# A nanobody against CheW

The target is the chemotaxis protein CheW from Methanomicrobiales.

Target sequence: MAASVDVVEFQLGEEHYALDIQIAREIVEMMPITPLPRAPRYLAGIINLRGEITNIIDLRNLLGLPESDGMEGQKIVVLMPDAAGGSNIGIIVDDVHSVIQVREEDIERINEGITSSISSYVKGIIKIGCEGDEKAKTLIIWLDVQKVINDLGNYQNAP

Starting nanobody, numbered sequentially: QVQLQESGGGLVQPGGSLRLSCAASGFIDSIRMMRWYRQAPGEEREFVAFIFLRGGSTNYADSVKGRFTISRDNGKNTLYLQMNSLKPEDTAVYFCVALDESGRDSWGQGTQVTVSS

Structure prediction before any mutation:
């Protein structure tokens, strides 16, 4: 029997994503973000979270998704420092839904042939059924948030 | 180094209510998230609810949303699961789980909830 892992389901635009529960430190409601001068577009700015300065990443911008038409209901998922290279990082998501137990039979792996650059950030596609209705099944993009954040560090340090 | 002990399980009629408790001891200041899972005989363990201790964000599995409430009593280091409108499908062993700052889960021993006429 293959091992299973729990993931937190969240939403960006019309699509459903997931990240490993182990990398989430806390989830907070959206709050005013202080912009930083000359920051990359994917860096929304910083917040003061109970005395800790936390860098806020606009995940929609980073992934090249359409901009949000509003801020209502958005959340910030604050990452574990270990998952963020020792930094205090939060990511903006449009909503947080549930925790899903992922088993190997629920996963469809993405081949390199069609979406090779995107597939490097995707652990797989999760297909979860709702009470036996095949049309109600949700496709969830299991995102490798650690790799996304690590590549940001490498980009900033590249000559 | 976190120890968890569940209580409050039992036999209840459909439509009834139960309140589960999970007492945490040991190095409890390291806990950042707590969860309830359940497991019926012959089935895989199922997520029920979570609460992040900083900020207090909660969420629930769809099957229990609107009927179950997760909460915490800071003064007693106790996690609760208030279960209302119970159904036979809620019959399971319920487990309390704590996730610490190092990413380690600590599990309780579980408490049996049985919903039947």
């Amino acid at each position: 029997m293959a091992a299973s892992v729990d993931v937190v389901e969240f939403q960006l635009g019309e699509e459903h994503y997931a990240l490993d529960i182990q990398i989430a430190r806390e989830i907070v409601e959206m709050m005013p973000i202080t912009p930083l001068p000359r920051a990359p577009r994917y860096l929304a700015g910083i917040i003061n979270l109970r005395g800790e300065i936390t860098n806020i990443i606009d995940l929609r911008n980073l992934l090249g998704l359409p901009e949000s038409d509003g801020m209502e209901g958005q959340k910030i998922v604050v990452l574990m420092p270990d998952a963020a290279g020792g930094s205090n990082i939060g990511i903006i998501v449009d909503d947080v839904h549930s925790v899903i137990q992922v088993r190997e039979e629920d996963i469809e792996r993405i081949n390199e042939g069609i979406t090779s650059s995107i597939s490097s950030y995707v652990k797989g596609i999760i297909k979860i059924g709702c009470e036996g209705d095949e049309k109600a099944k949700t496709l969830i993009i299991w995102l490798d948030v650690q790799k996304v954040i690590n590549d940001l560090g490498n980009y900033q340090n590249a000559p | 180094q976190v120890q968890l002990q569940e209580s409050g399980g039992g036999l209840v009629q459909p439509g009834g209510s139960l309140r589960l408790s999970c007492a945490a001891s040991g190095f409890i200041d390291s806990i950042r998230m707590m969860r309830w899972y359940r497991q019926a005989p012959g089935e895989e363990r199922e997520f029920v609810a979570f609460i992040f201790l900083r900020g207090g964000s909660t969420n629930y599995a769809d099957s229990v949303k609107g009927r179950f409430t997760i909460s915490r009593d800071n003064g007693k280091n106790t996690l609760y699961l208030q279960m209302n409108s119970l159904k036979p499908e809620d019959t399971a062993v319920y487990f309390c789980v704590a996730l610490d700052e190092s990413g380690r889960d600590s599990w309780g021993q579980g408490t049996q909830v049985t919903v039947s006429s």

All structures and binding effects here are computed, not measured, and may be mistaken.

## CDR2 and CDR1

The binder bearing F52L, in CDR2, is predicted to stick to the target far worse than its parent, the starting design. Phe52 lies against the target's Ala24, Arg25, Glu26 and Ile27. The leucine design cannot be placed reliably, so its contacts offer no explanation. Phe52 stays.

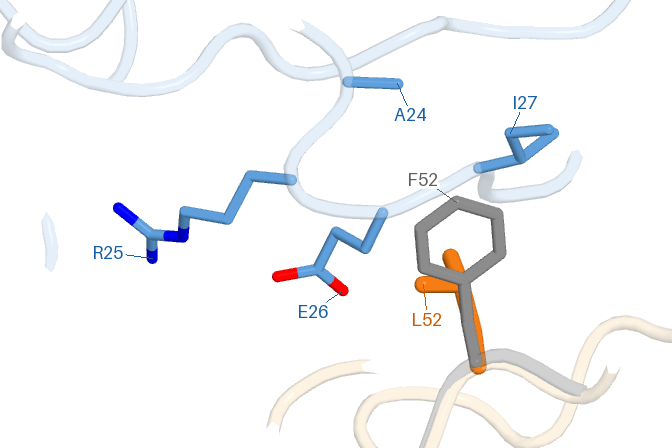
F52L overlaid on the parent's pose near Ala24 to Ile27, with the old side chain gray, the new one orange and target residues blue. Only one of the repeated predictions is pictured each time, with dashes for its possible hydrogen bonds; the text goes by what most predictions agree on, which may be fewer bonds.

With S57Y introduced in CDR2, predicted affinity rises sharply. Ser57 touches the target's Ile27 and hydrogen-bonds to its backbone. Tyrosine gives up that bond but rests against both Ile27 and Lys75, and its broad ring probably buries more nonpolar surface. This design becomes the parent.

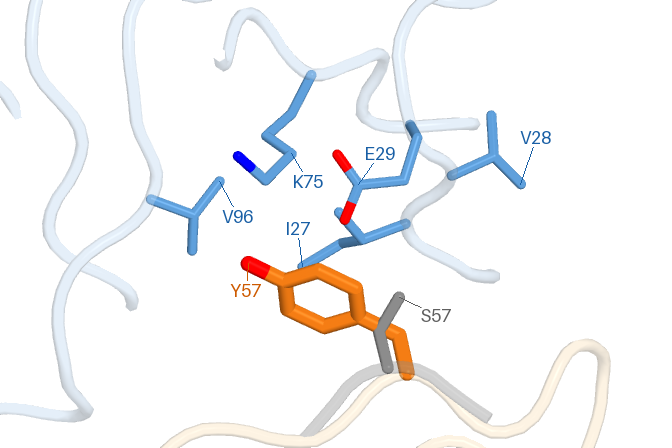
S57Y with the target's Ile27, Lys75 and Val96.

The R32T variant, altered in CDR1, is a stronger predicted binder than the parent. Arg32 hydrogen-bonds to the target backbone at Gln22 and Ala24 and touches Met80; threonine keeps only the Met80 contact. Meanwhile, the binder's Arg54, Leu99 and Glu101 gain contacts with Arg25, Ile21 and Met80, respectively. A shorter side chain may let the loops settle closer. Thr32 is carried forward.

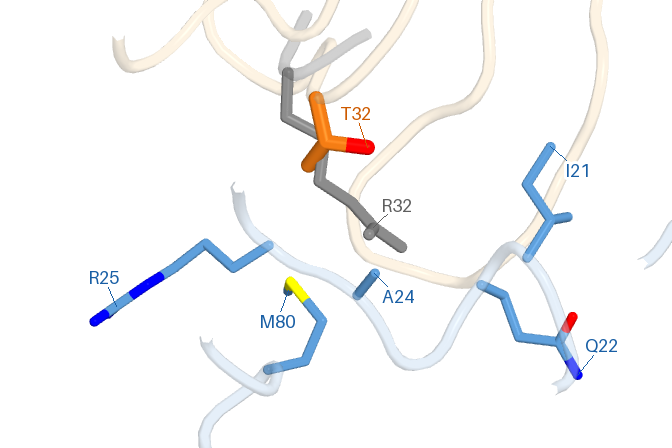
R32T with the target's Gln22, Ala24 and Met80.

The binder bearing F52W is expected to stick less well than the parent. Tryptophan keeps phenylalanine's contacts with the target's Ala24, Arg25 and Ile27 but loses Glu26. The binder's Tyr57 and Asn59 gain contacts, while its Arg54 loses a salt bridge to the target's Glu52. The larger ring may nudge CDR2 out of place, and Phe52 remains.

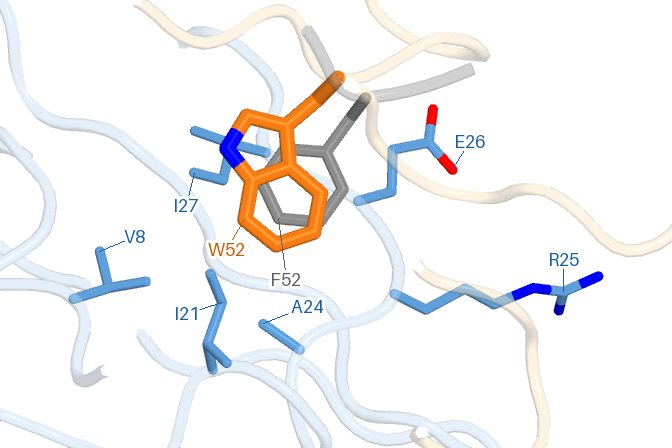
F52W with the target's Ala24, Arg25, Glu26 and Ile27.

With R35F introduced at the end of CDR1, predicted affinity falls steeply. Arg35 forms a salt bridge with the target's Asp6 and leans on Ile21. Phenylalanine keeps Ile21 and adds Val99, but cannot pair with the acid, and the binder's Tyr37 and Tyr57 each lose a contact. A rigid, nonpolar ring may fit poorly beside Asp6. Arg35 is retained.

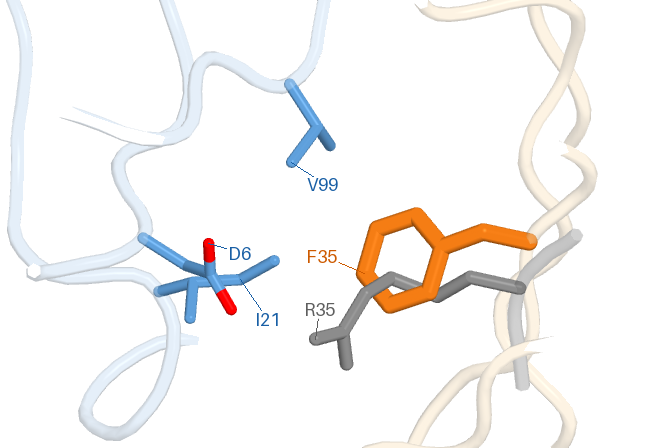
R35F with the target's Asp6, Ile21 and Val99.

The Y57D variant is a much weaker predicted binder than the parent. Tyr57 now spans the target's Ile27, Lys75 and Val96. Aspartate still touches Ile27 and forms a salt bridge with Lys75, but loses Val96 and sits near the like-charged Glu29. The new ion pair apparently cannot make up for the missing ring, so Tyr57 stays.

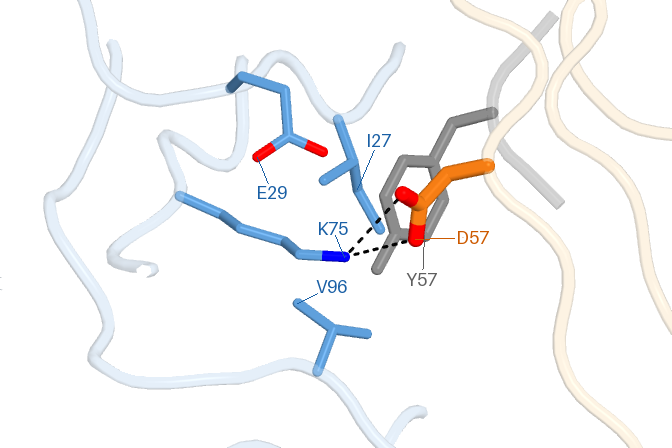
Y57D with the target's Ile27, Glu29, Lys75 and Val96.

## CDR3 and the neighboring loops

The binder bearing T32I in CDR1 and L99Y in CDR3 is predicted to stick far worse than the parent. Thr32 touches the target's Met80, while Leu99 lies against Ile21 and Gln22. The design has no trustworthy pose. Both substitutions add bulk, so crowding is plausible, but neither can be singled out and neither is kept.

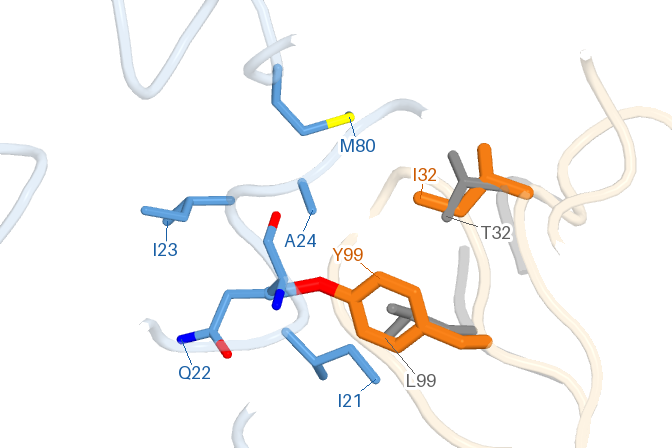
T32I and L99Y with the target's Ile21, Gln22 and Met80.

With D105F introduced in CDR3, computed affinity drops sharply. Asp105 sits near the target's Asp6, so removing its charge might seem helpful. Yet the phenylalanine design finds no dependable position on the target, which leaves the cause open. Asp105 stays.

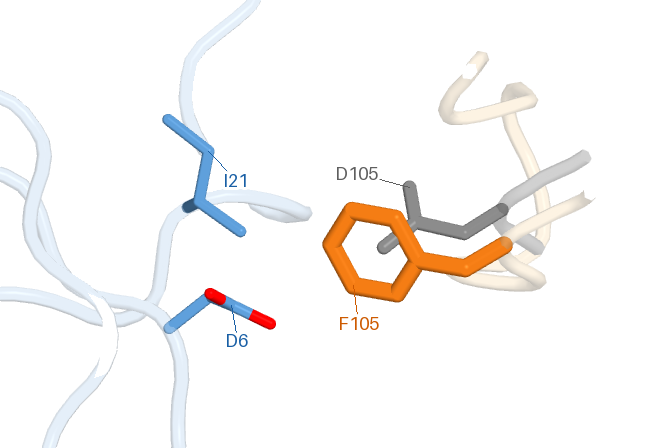
D105F with the target's Asp6 and Ile21.

The variant with G55N and Y57N, both in CDR2, is a much weaker predicted binder than the parent. Gly55 only brushes the target's Glu26 and Arg50. Both asparagines hydrogen-bond to the backbone of Ile27, but the tyrosine's packing with Ile27, Lys75 and Val96 disappears, as does the bridge from the binder's Arg35 to Asp6. Losing the ring is a likely contributor, though replacing a flexible glycine could also matter. Both are dropped.

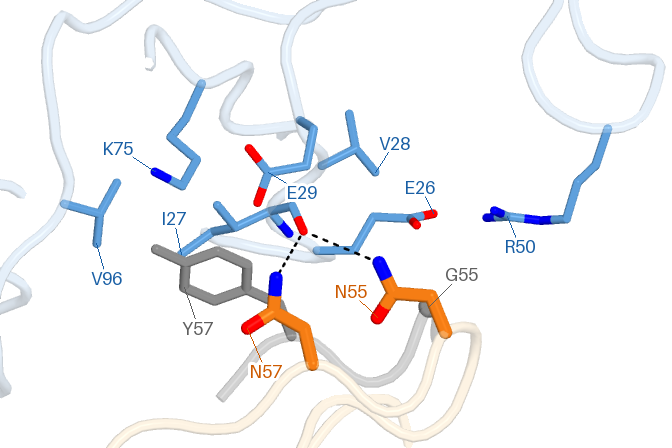
G55N and Y57N with the target's Glu26, Ile27, Arg50, Lys75 and Val96.

The binder bearing F50S, in CDR2, is expected to stick much less well than the parent. Phe50 rests on the target's Val99, which serine hardly reaches, and the binder's Arg54 loses its bridge to the target's Glu52. Shrinking the side chain probably leaves a gap over a hydrophobic spot. Phe50 is retained.

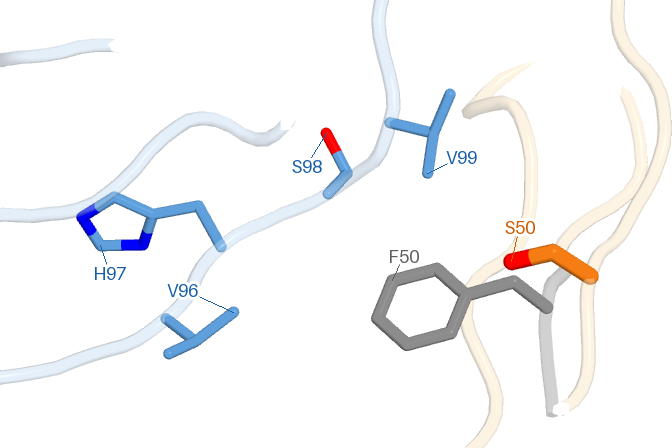
F50S with the target's Val96 to Val99.

With L99Q and G103F introduced in CDR3, predicted affinity holds about steady. Gln99 loses leucine's contact with the target's Ile21 but stays against Gln22 and hydrogen-bonds to its backbone. Where Gly103 only grazes Gln22, phenylalanine reaches Met80, Asp82 and Ala83. The binder's Arg35 lets go of Asp6 and Ile21. Gains and losses may cancel, and the parent is unchanged.

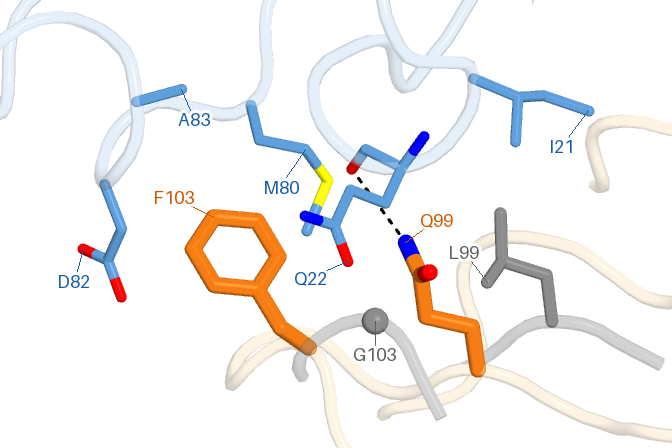
L99Q and G103F with the target's Ile21, Gln22, Met80, Asp82 and Ala83.

The variant with L53I and Y57N, in CDR2, is a far weaker predicted binder than the parent. Position 53 makes no lasting target contact with either side chain. Asn57 keeps only Ile27 of the tyrosine's partners, and the binder's Arg54 loses its bridges to the target's Glu26 and Glu52. The missing ring is again a suspect, although isoleucine could alter the loop's shape. Neither is kept.

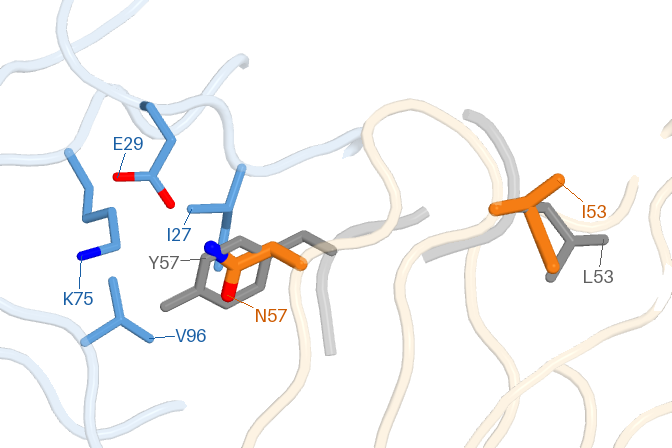
L53I and Y57N with the target's Ile27, Lys75 and Val96.

The binder bearing F52L in CDR2 and G103R in CDR3 is predicted to stick better than the parent. Leu52 covers the same target stretch as phenylalanine, Ala24 to Ile27. Unlike glycine, the binder's new Arg103 lies firmly against Gln22 and Asp82, forms a salt bridge with Asp82 and hydrogen-bonds to Gln146. The pose shifts: the binder's Arg35 loses its bridge to Asp6, while its Tyr37 and Phe47 move against that residue.

The arginine's polar network is a plausible source of the gain, but this design does not separate the substitutions. F52L alone fared badly in the starting design, so its effect seems to depend on its surroundings. Both are carried forward.

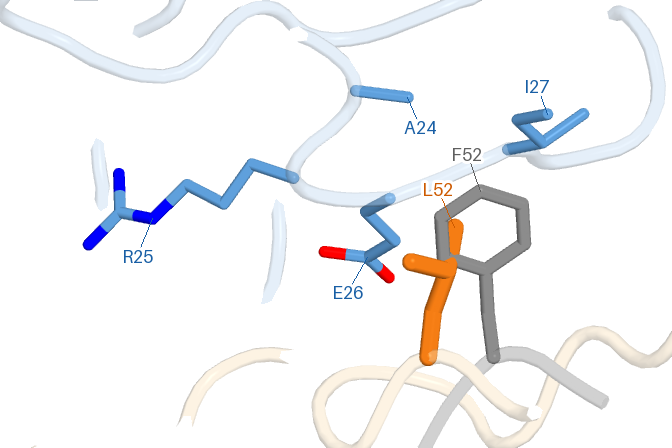
F52L with the target's Ala24, Arg25, Glu26 and Ile27.

With Y57D introduced into this new parent, predicted affinity falls steeply. Tyrosine and aspartate both touch the target's Ile27 in this pose, and the binder's Phe47 trades contact with Asp6 for Gln101. These changes do little to explain so large a loss, though a charged group should suit isoleucine less than a ring does. Tyr57 stays.

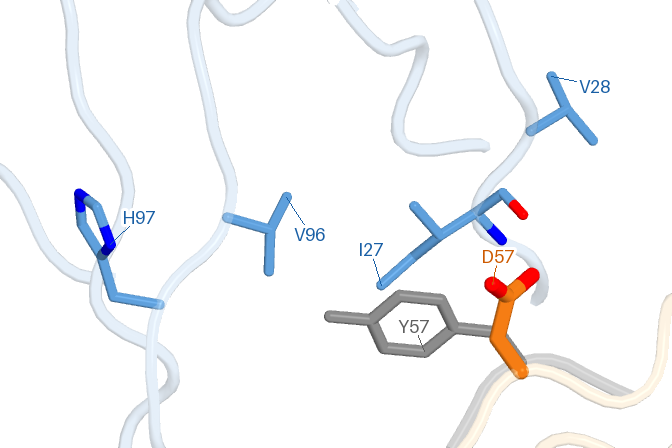
Y57D with the target's Ile27, Val28, Val96 and His97.

The variant with E101D and D105S, in CDR3, is predicted to bind about as well as the parent. Glu101 skims the target's Met80 and Asp82, and aspartate skims only Met80. Asp105 brushes Gln22, whereas serine has no persistent partner. The binder's Arg103 also loses its Gln22 contact. Both positions appear peripheral and tolerate these small polar replacements, but the parent is kept.

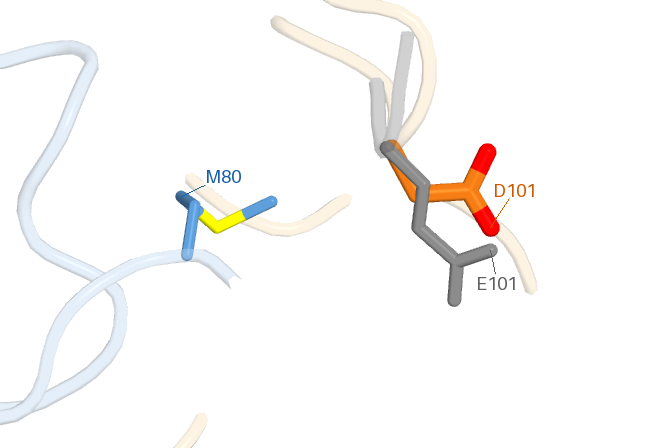
E101D with the target's Met80.

The binder bearing R103F, in CDR3, is expected to stick far worse than the parent. Phenylalanine can supply neither arginine's salt bridge to the target's Asp82 nor its hydrogen bond to Gln146, and no reliable pose emerges. Phe103 was tolerated alongside Gln99 and Phe52, but there it replaced glycine. Here it removes a polar anchor on which the shifted pose may depend, so arginine stays.

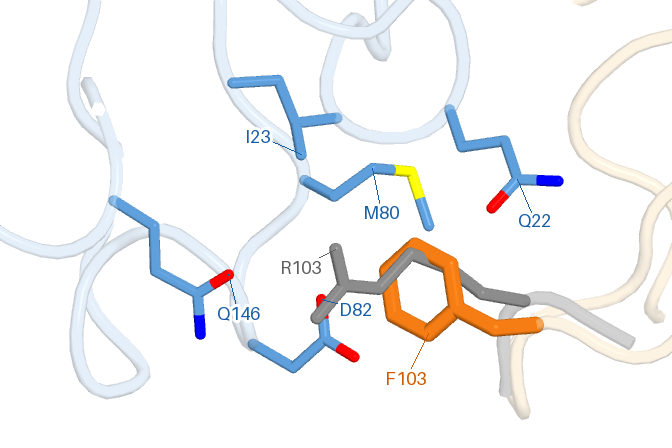
R103F overlaid on the parent's pose near the target's Gln22, Asp82 and Gln146.

## The whole interface

The best design carries R32T, F52L, S57Y and G103R. It has a confidently modelled interface and is predicted to bind far better than the starting nanobody.

Final sequence: QVQLQESGGGLVQPGGSLRLSCAASGFIDSITMMRWYRQAPGEEREFVAFILLRGGYTNYADSVKGRFTISRDNGKNTLYLQMNSLKPEDTAVYFCVALDESRRDSWGQGTQVTVSS

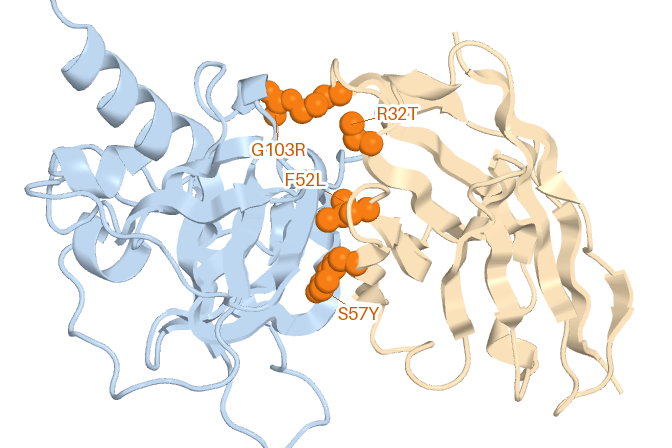
The final complex, with the target pale blue, the binder pale orange and the side chains that differ from the start as orange spheres.

The predictions favor nonpolar cover for the target's Ile21, Ile27 and Val99. On the binder, that means a large hydrophobic residue at 50, a tyrosine ring at 57, and phenylalanine or, in the final context, leucine at 52. Compact threonine is preferred to arginine beside the target's Met80 at position 32.

Around this core, they favor matched polar partners. The binder's Arg103 engages Asp82 and Gln146, and its Arg54 pairs with the target's Glu26 and Glu52. Framework residues Tyr37, Arg45 and Phe47 hold the target's Asp6 and Gln101, although these contacts, like Arg54's, were never tested by substitution.

The predictions argue against small polar or acidic residues at binder positions 50 and 57, tryptophan at 52, added bulk at 32 and 99 together, and phenylalanine in place of Arg35, Arg103 or Asp105. Against this target, a new hydrogen bond or salt bridge does not appear to repay the loss of a well-seated aromatic ring.